User: The target is the antitermination factor NusG from Spirochaetota, or possibly one domain of it.
Target sequence: MNYYSMQVITRQEKRFMQLAENAIAQFEKEQGVEITGKLLWPRRSLKIRKRGKTTQEQAPIFPGYLFWQAESLEPEVYWLLKRNSGFIRFLKSNYDIEPLTGASKELLVHFLNYGEVVGTSTVTFGTGDRIVVLSGPMKGLEGNIRKVNKRKGRAKIELMLYEQSFLIDFAFDGIKKAEGKEHE
Starting minibinder: MSEAEKVAERIFKKLLAEAKKYKDVDEFAYELFSFYREIKKKYADEGEVDNKELIKLVMKFLEKFKEIKASQ

Here is the predicted structure of the unmutated complex.
């Protein structure tokens, strides 16, 4: 299973997905073929407090990026995706398209294992208020945490997709152990 | 180049030489994709198809077609 990354206009990911899926469906109908594969939009959910109100809001984990999940990138899929409004380029470039490999692929698959919309991680705090991830999407990303807002329950995590860097907030809930102390 | 890529290029050259018969780039593209599917079926069972290179070839000929239509 491979993943092909594409850049689209930031904040137009949902619209692009709708256009692309409609174009693929129309092509399948007109040509009498079945296109295998799936367009993915990894997102995370946060609680947002605004003017005394709390709402649950989603945002992309990789702003401006979508992923085509398939065994291979077929020419008709490439054409159908590229032609939609909001398309910018395939990674690495339109001329050098490669499936995700190595750490970038592992990172994408990590989030997809929690679902296309990831939620709150469960954490505890050890000696010196060091964050310890017990479960959830932040698990395994502890070395990439750049800032912790304990009051809001957010950790700002640096993510790398090829050479593109993203600095994204992820939600957590703290748990206090019944006995109240970490083990050495 | 693989044998599949050589065959595709020959066919796409012939199709481009008949550019007048196609109304727009979509009609031409769908014909290219139809031949691509036949080529892939013929050679893919033997692991001889490189989709990255075939995509480059398809896009090369689509751009050539656009240039021809723009000059008419």
């Amino acid at each position: 299973m491979n993943y092909y990354s594409m850049q689209v206009i930031t904040r137009q990911e949902k619209r692009f997905m709708q256009l692309a899926e409609n174009a693929i469906a129309q092509f399948e109908k007109e040509q009498g073929v079945e296109i295998t594969g799936k367009l993915l939009w990894p997102r995370r959910s946060l609680k947002i407090r605004k003017r005394g109100k709390t709402t649950q809001e989603q945002a992309p984990i990789f702003p401006g990026y979508l992923f085509w999940q398939a065994e291979s990138l077929e020419p008709e899929v490439y054409w159908l995706l590229k032609r939609n409004s909001g398309f910018i380029r395939f990674l690495k470039s339109n001329y050098d398209i490669e499936p995700l490999t190595g750490a970038s692929k592992e990172l994408l698959v990590h989030f997809l294992n929690y679902g296309e919309v990831v939620g709150t991680s469960t954490v505890t705090f050890g000696t010196g208020d060091r964050i310890v991830v017990l479960s959830g999407p932040m698990k395994g990303l502890e070395g990439n945490i750049r800032k912790v807002n304990k009051r809001k329950g957010r950790a700002k995590i640096e993510l790398m997709l090829y050479e593109q860097s993203f600095l994204i907030d992820f939600a957590f809930d703290g748990i206090k152990k019944a006995e109240g102390k970490e083990h050495e | 180049m693989s044998e599949a890529e050589k065959v595709a290029e020959r066919i796409f050259k012939k199709l481009l030489a008949e550019a007048k018969k196609y109304k727009d780039v979509d009609e031409f593209a769908y014909e290219l994709f139809s031949f691509y599917r036949e080529i892939k079926k013929k050679y893919a069972d033997e692991g001889e198809v490189d989709n990255k290179e075939l995509i480059k070839l398809v896009m090369k000929f689509l751009e050539k077609f656009k240039e021809i239509k723009a000059s008419q």
Where is the site?

Reply: It centres on the target's helical Pro75, Glu76, Tyr78, Trp79, Lys82 and Arg83, with Phe27, Gln31 and loop residues such as Glu74 and Glu98 nearby. The binder faces it with helices 2 and 3. All structures and outcomes here are computed, so real binding may differ.

User: What does Ala29Trp+Lys52Tyr do to the starting binder?

Reply: The predicted effect is strongly negative, and the binder cannot be placed reliably. Ala29 in helix 2 originally sits against the target's Trp79, where tryptophan may not fit. Tyrosine cannot keep the salt bridges from Lys52 in helix 3 to the target's Asp96 and Glu98.

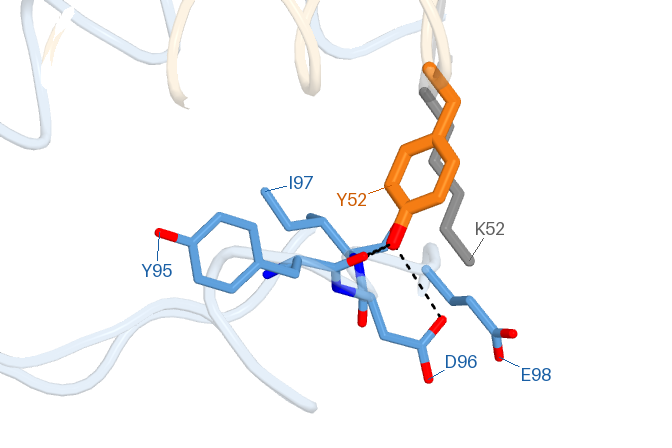
Lys52Tyr near the target's Asp96 and Glu98, with the old side chain gray, the new one orange and target residues blue. Here and below, any dashes link polar atoms that lie close in one sampled model; a bond that most other predictions lack is treated as absent in the text.

User: And Arg37Ile+Ile55Met?

Reply: The effect is negative, leaving the binding arrangement uncertain. Arg37 in helix 2 only grazes the target, while Ile55 in helix 3 nestles against the target's Leu73, Glu74, Pro75 and Tyr78. Flexible methionine may fit less snugly, though either edit could be responsible.

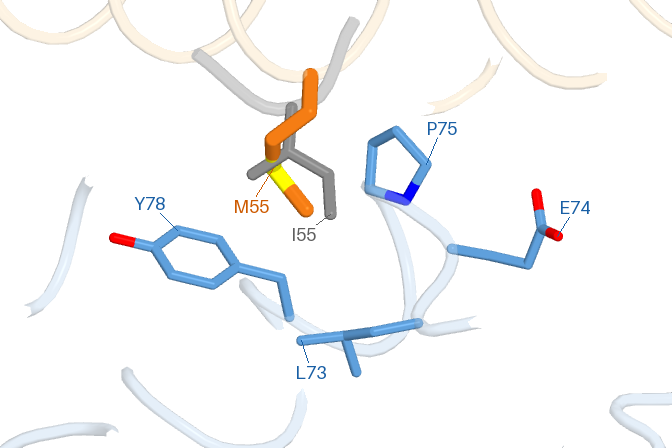
Ile55Met beside the target's Leu73, Glu74, Pro75 and Tyr78.

User: How about Lys40Glu+Lys56Phe?

Reply: This comes out negative, with no dependable placement. Lys40 in helix 2 pairs with the target's Glu74, which glutamate would probably repel. Lys56 in helix 3 merely brushes the target's Tyr95.

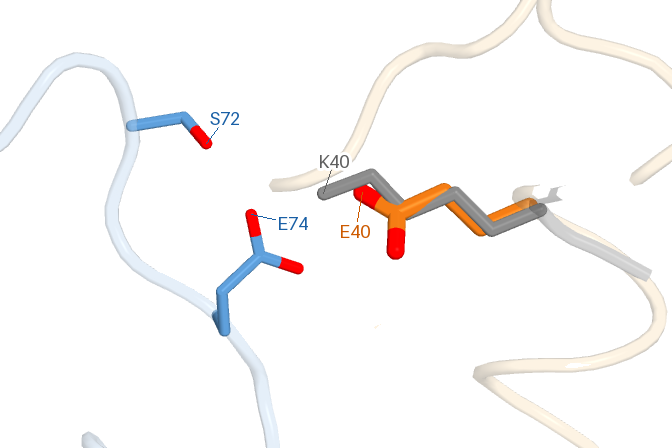
Lys40Glu, overlaid on the earlier design's pose, near the target's Ser72 and Glu74.

User: What happens with Glu46Gly+Met59Ile?

Reply: The predicted effect is positive, making this the best design so far. In helix 3, Met59 touches the target's Tyr78, Trp79 and Lys82, whereas isoleucine keeps only Tyr78. The binder's Glu63 gains a salt bridge with Lys82, perhaps given room by the shorter side chain, while its Lys52 loses the bridge to Asp96. Position 46 has no lasting target contact either way, but the edits cannot be credited separately.

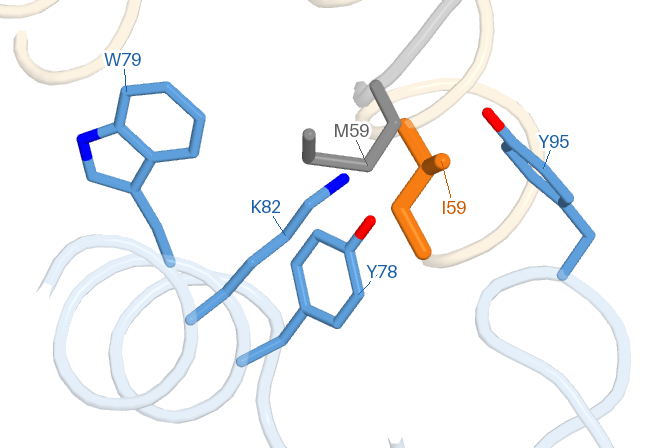
Met59Ile with the target's Tyr78, Trp79 and Lys82.

User: From there, what does Asp26Glu+Leu62Trp do?

Reply: It has a negative effect, and no clear complex emerges. Asp26 in helix 2 hydrogen-bonds to the target's Trp79 and pairs with its Arg83; glutamate's extra length may spoil that geometry. Leu62 in helix 3 also meets Trp79, where tryptophan could be too bulky.

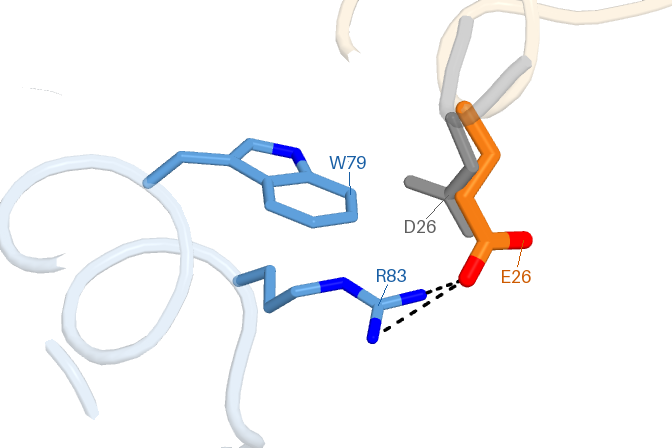
Asp26Glu near the target's Trp79 and Arg83.

User: And Asp26Ser+Ile55Trp?

Reply: The result is strongly negative, with the binder's position unresolved. Serine lacks the charge to pair with the target's Arg83, and tryptophan may crowd the target's Pro75, where Ile55 rests.

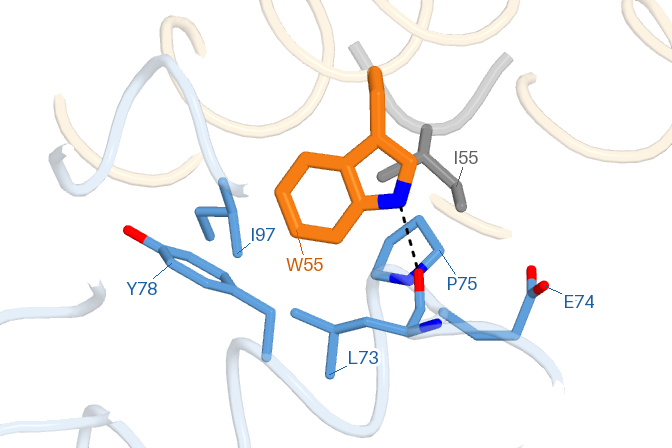
Ile55Trp beside the target's Leu73, Pro75 and Tyr78.

User: What about Arg37Glu+Leu62Lys?

Reply: A large negative effect is predicted, without a trustworthy pose. By now Arg37 touches the target's Val33 and pairs with its Glu76, so glutamate would bring like charges together. Lysine at 62 would put a charge where leucine covers the target's Trp79.

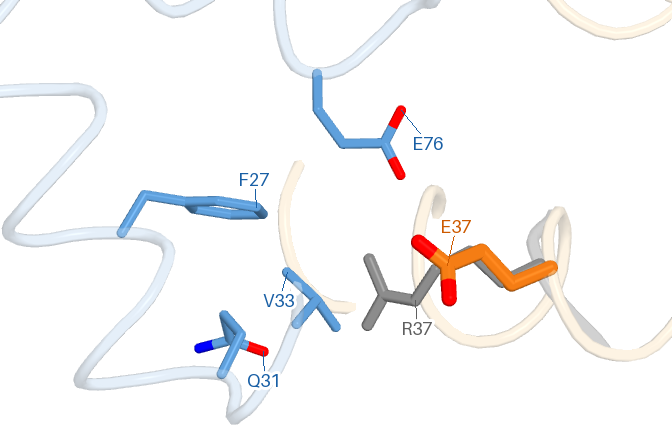
Arg37Glu, overlaid on the earlier design's pose, near the target's Val33 and Glu76.

User: What does Lys66Ile do alone?

Reply: Its effect is strongly negative, and the docking becomes uncertain. Lys66 in helix 3 lies near the target's Lys82, so removing its charge might seem helpful. The contacts don't explain this result.

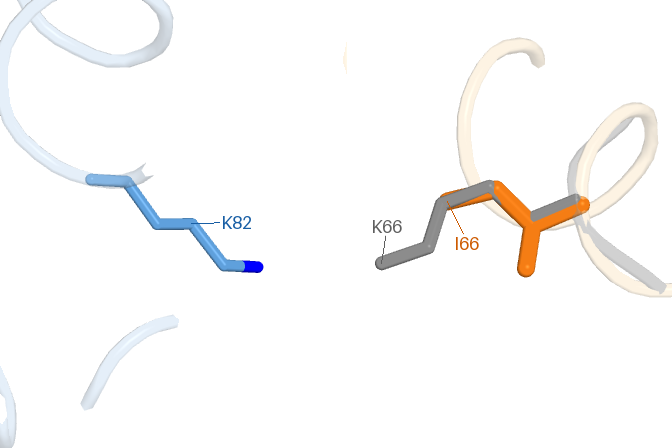
Lys66Ile, overlaid on the earlier design's pose, near the target's Lys82.

User: And Phe33Arg?

Reply: The prediction is strongly negative, with no settled binding mode. Phe33 in helix 2 lies among the target's Phe27, Pro75, Glu76 and Trp79. This largely nonpolar patch probably suits an aromatic ring better than a charged chain.

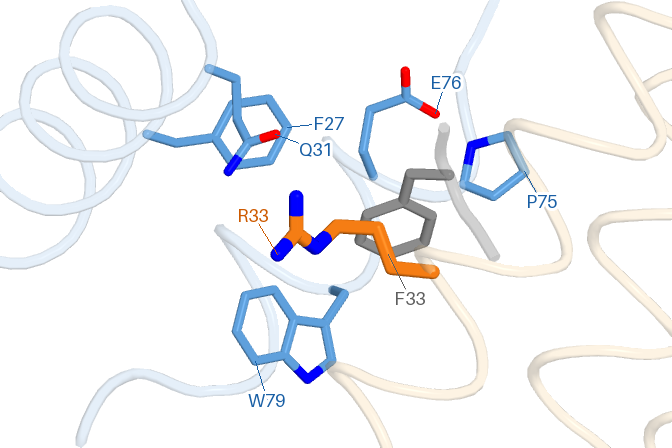
Phe33Arg among the target's Phe27, Pro75, Glu76 and Trp79.

User: How does Val58Thr fare?

Reply: The effect is positive, and the edit is carried forward. Threonine, shaped much like valine, keeps this helix 3 position against the target's Pro75. The binder's Ile59 now also reaches Pro75, and its Leu62 reaches Tyr78, suggesting that the helix settles more closely.

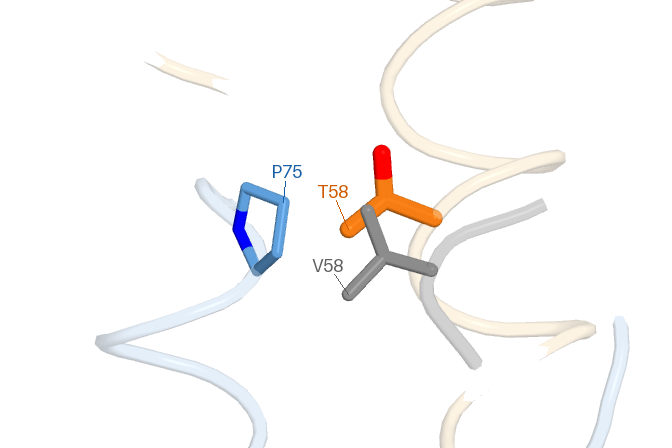
Val58Thr against the target's Pro75.

User: What about Ala29Gly+Tyr30Ile?

Reply: Together they have a positive effect and join the best design so far. Alanine's now faint contact with the target's Trp79 disappears, and position 30 in helix 2 shifts from the target's Phe27 to Gln31. Smaller side chains may ease the fit, but the contacts offer no clear explanation.

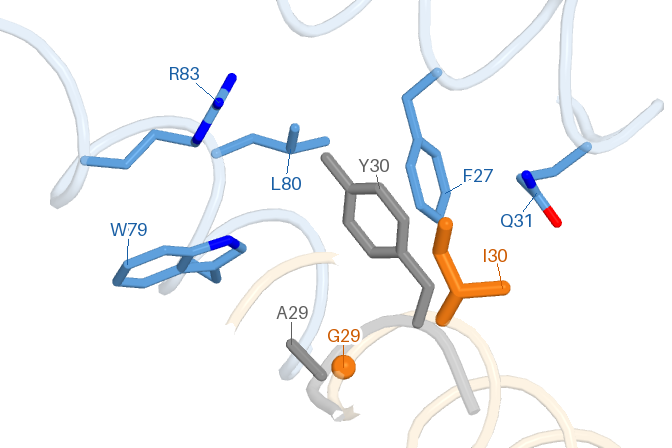
Ala29Gly+Tyr30Ile near the target's Phe27, Gln31 and Trp79.

User: And Lys40Asn+Leu62Met?

Reply: That variant is strongly negative. Short, neutral asparagine loses the salt bridge to the target's Glu74. Methionine keeps leucine's contact with the target's Trp79 but loses Tyr78. Either loss could matter.

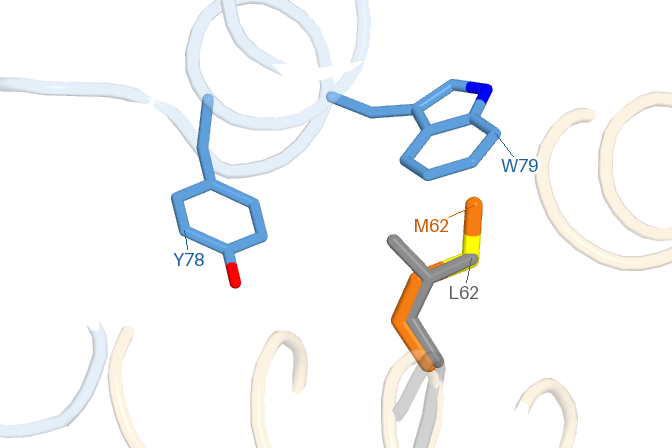
Leu62Met beside the target's Tyr78 and Trp79.

User: What happens with Phe61Tyr+Lys66Ile?

Reply: The predicted effect is positive, and both edits are kept. Lys66 by now touches the target's Trp79; isoleucine retains that contact and removes the like charge beside the target's Lys82. Position 61 in helix 3 stays clear of the target. Since Lys66Ile alone is strongly negative in an earlier design, its value seems to depend on Tyr61 or the intervening edits.

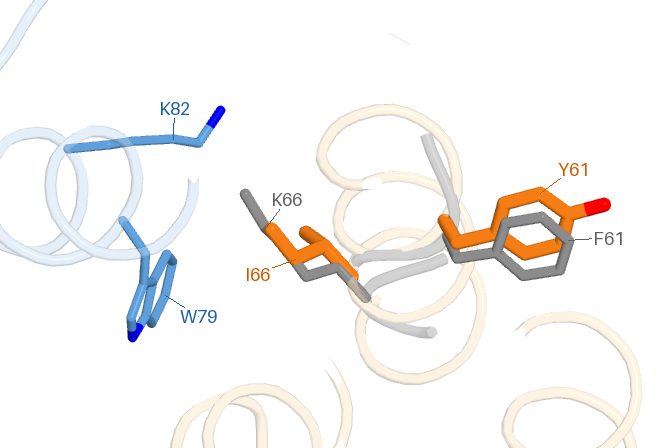
Phe61Tyr+Lys66Ile with the target's Trp79 and Lys82.

User: How about Phe33Leu?

Reply: The effect is strongly negative. Leucine still meets the target's Phe27, Pro75 and Glu76 but misses Trp79, and the binder's Tyr36 stops leaning on the target's Glu74. Being hydrophobic is apparently insufficient without the ring's reach.

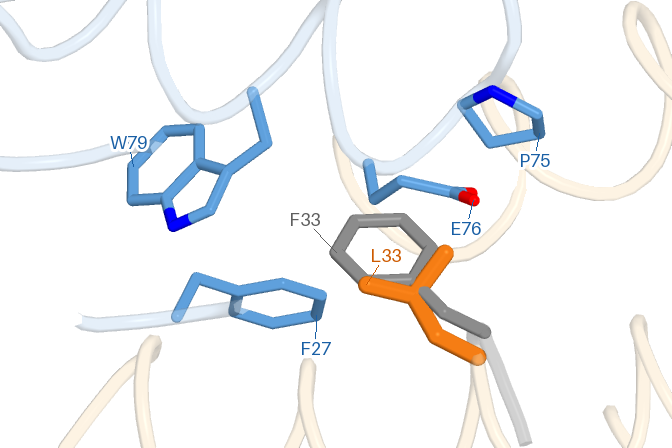
Phe33Leu among the target's Phe27, Pro75, Glu76 and Trp79.

User: And Ile30Asn+Lys52Arg?

Reply: The effect is about neutral, so neither edit is kept. Asparagine touches the target's Gln31 as isoleucine does. Arginine retains lysine's salt bridge to the target's Glu98 and adds one to Asp96, without a net gain for the pair.

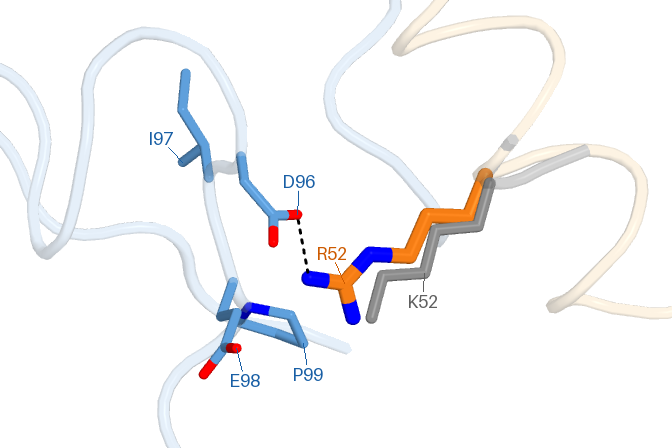
Lys52Arg near the target's Asp96 and Glu98.

User: What does Val25Leu+Arg37Tyr do?

Reply: A strongly negative effect is predicted. Leucine keeps valine's contact from helix 2 to the target's Trp79, while tyrosine trades the salt bridge with the target's Glu76 for a hydrogen bond and packing. The binder's Asp26 loses its hydrogen bond to Trp79, and its Phe33 and Glu63 part from Phe27 and Tyr95 respectively, suggesting a wider shift.

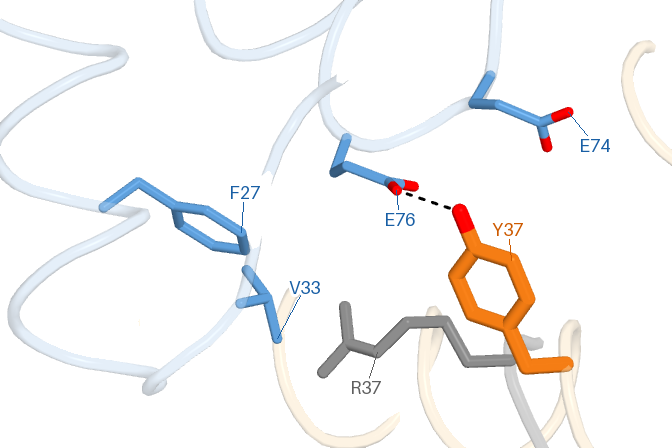
Arg37Tyr near the target's Val33 and Glu76.

User: And Asp26Ala+Glu67Gln?

Reply: The outcome is strongly negative. Alanine touches the target's Trp79 but can neither hydrogen-bond to it nor pair with Arg83, a plausible cause. Position 67 in helix 3 loses its faint contact with the target's Tyr95, and the binder's Ile66 leaves Trp79.

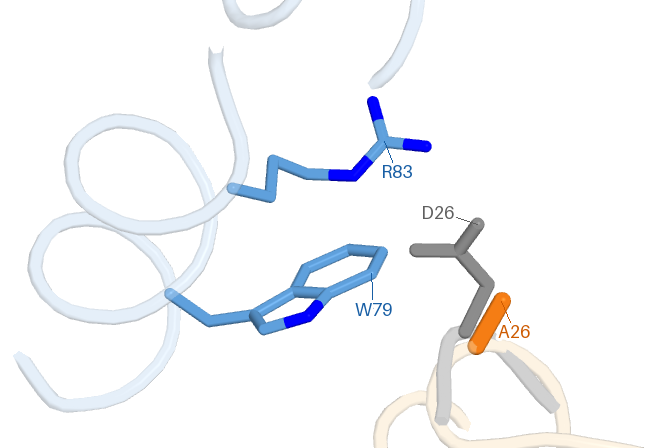
Asp26Ala near the target's Trp79 and Arg83.

User: Which design is best overall?

Reply: It carries Ala29Gly+Tyr30Ile+Glu46Gly+Val58Thr+Met59Ile+Phe61Tyr+Lys66Ile. Its predicted effect relative to the start is strongly positive, and its interface is modelled with confidence.
Final sequence: MSEAEKVAERIFKKLLAEAKKYKDVDEFGIELFSFYREIKKKYADGGEVDNKELIKLTIKYLEKFIEIKASQ

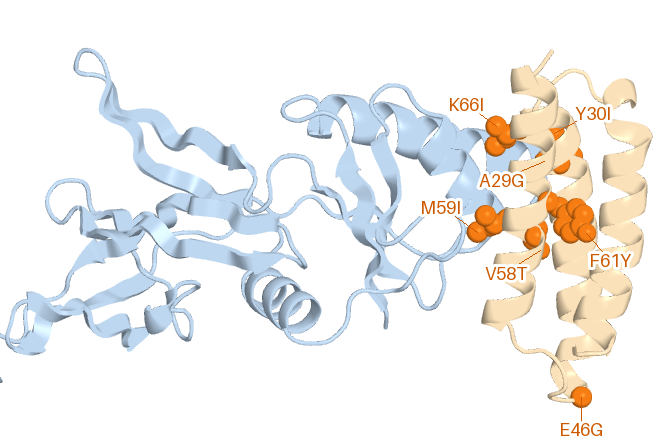
The final complex, with the target pale blue, the binder pale orange and side chains that differ from the start as orange spheres.

User: What does this target want from a binder?

Reply: The predictions favor close-fitting cover for the target's Pro75, Tyr78 and Trp79. The binder supplies an aromatic ring at Phe33 and aliphatic side chains at Val25, Ile55, Ile59, Leu62 and, depending on context, Ile66, with a compact threonine at 58.

Around that core, they favor complementary polar groups: the binder's Asp26 for the target's Trp79 and Arg83, Glu63 for Lys82, Arg37 for Glu76, Tyr36 and Lys40 for Glu74, and lysine or arginine at 52 for Glu98.

They disfavor replacing the binder's Phe33 with leucine or arginine. Variants that remove or reverse those charges, put tryptophan at 29, 55 or 62, or put lysine at 62 also fare worse, though paired edits leave the individual causes uncertain.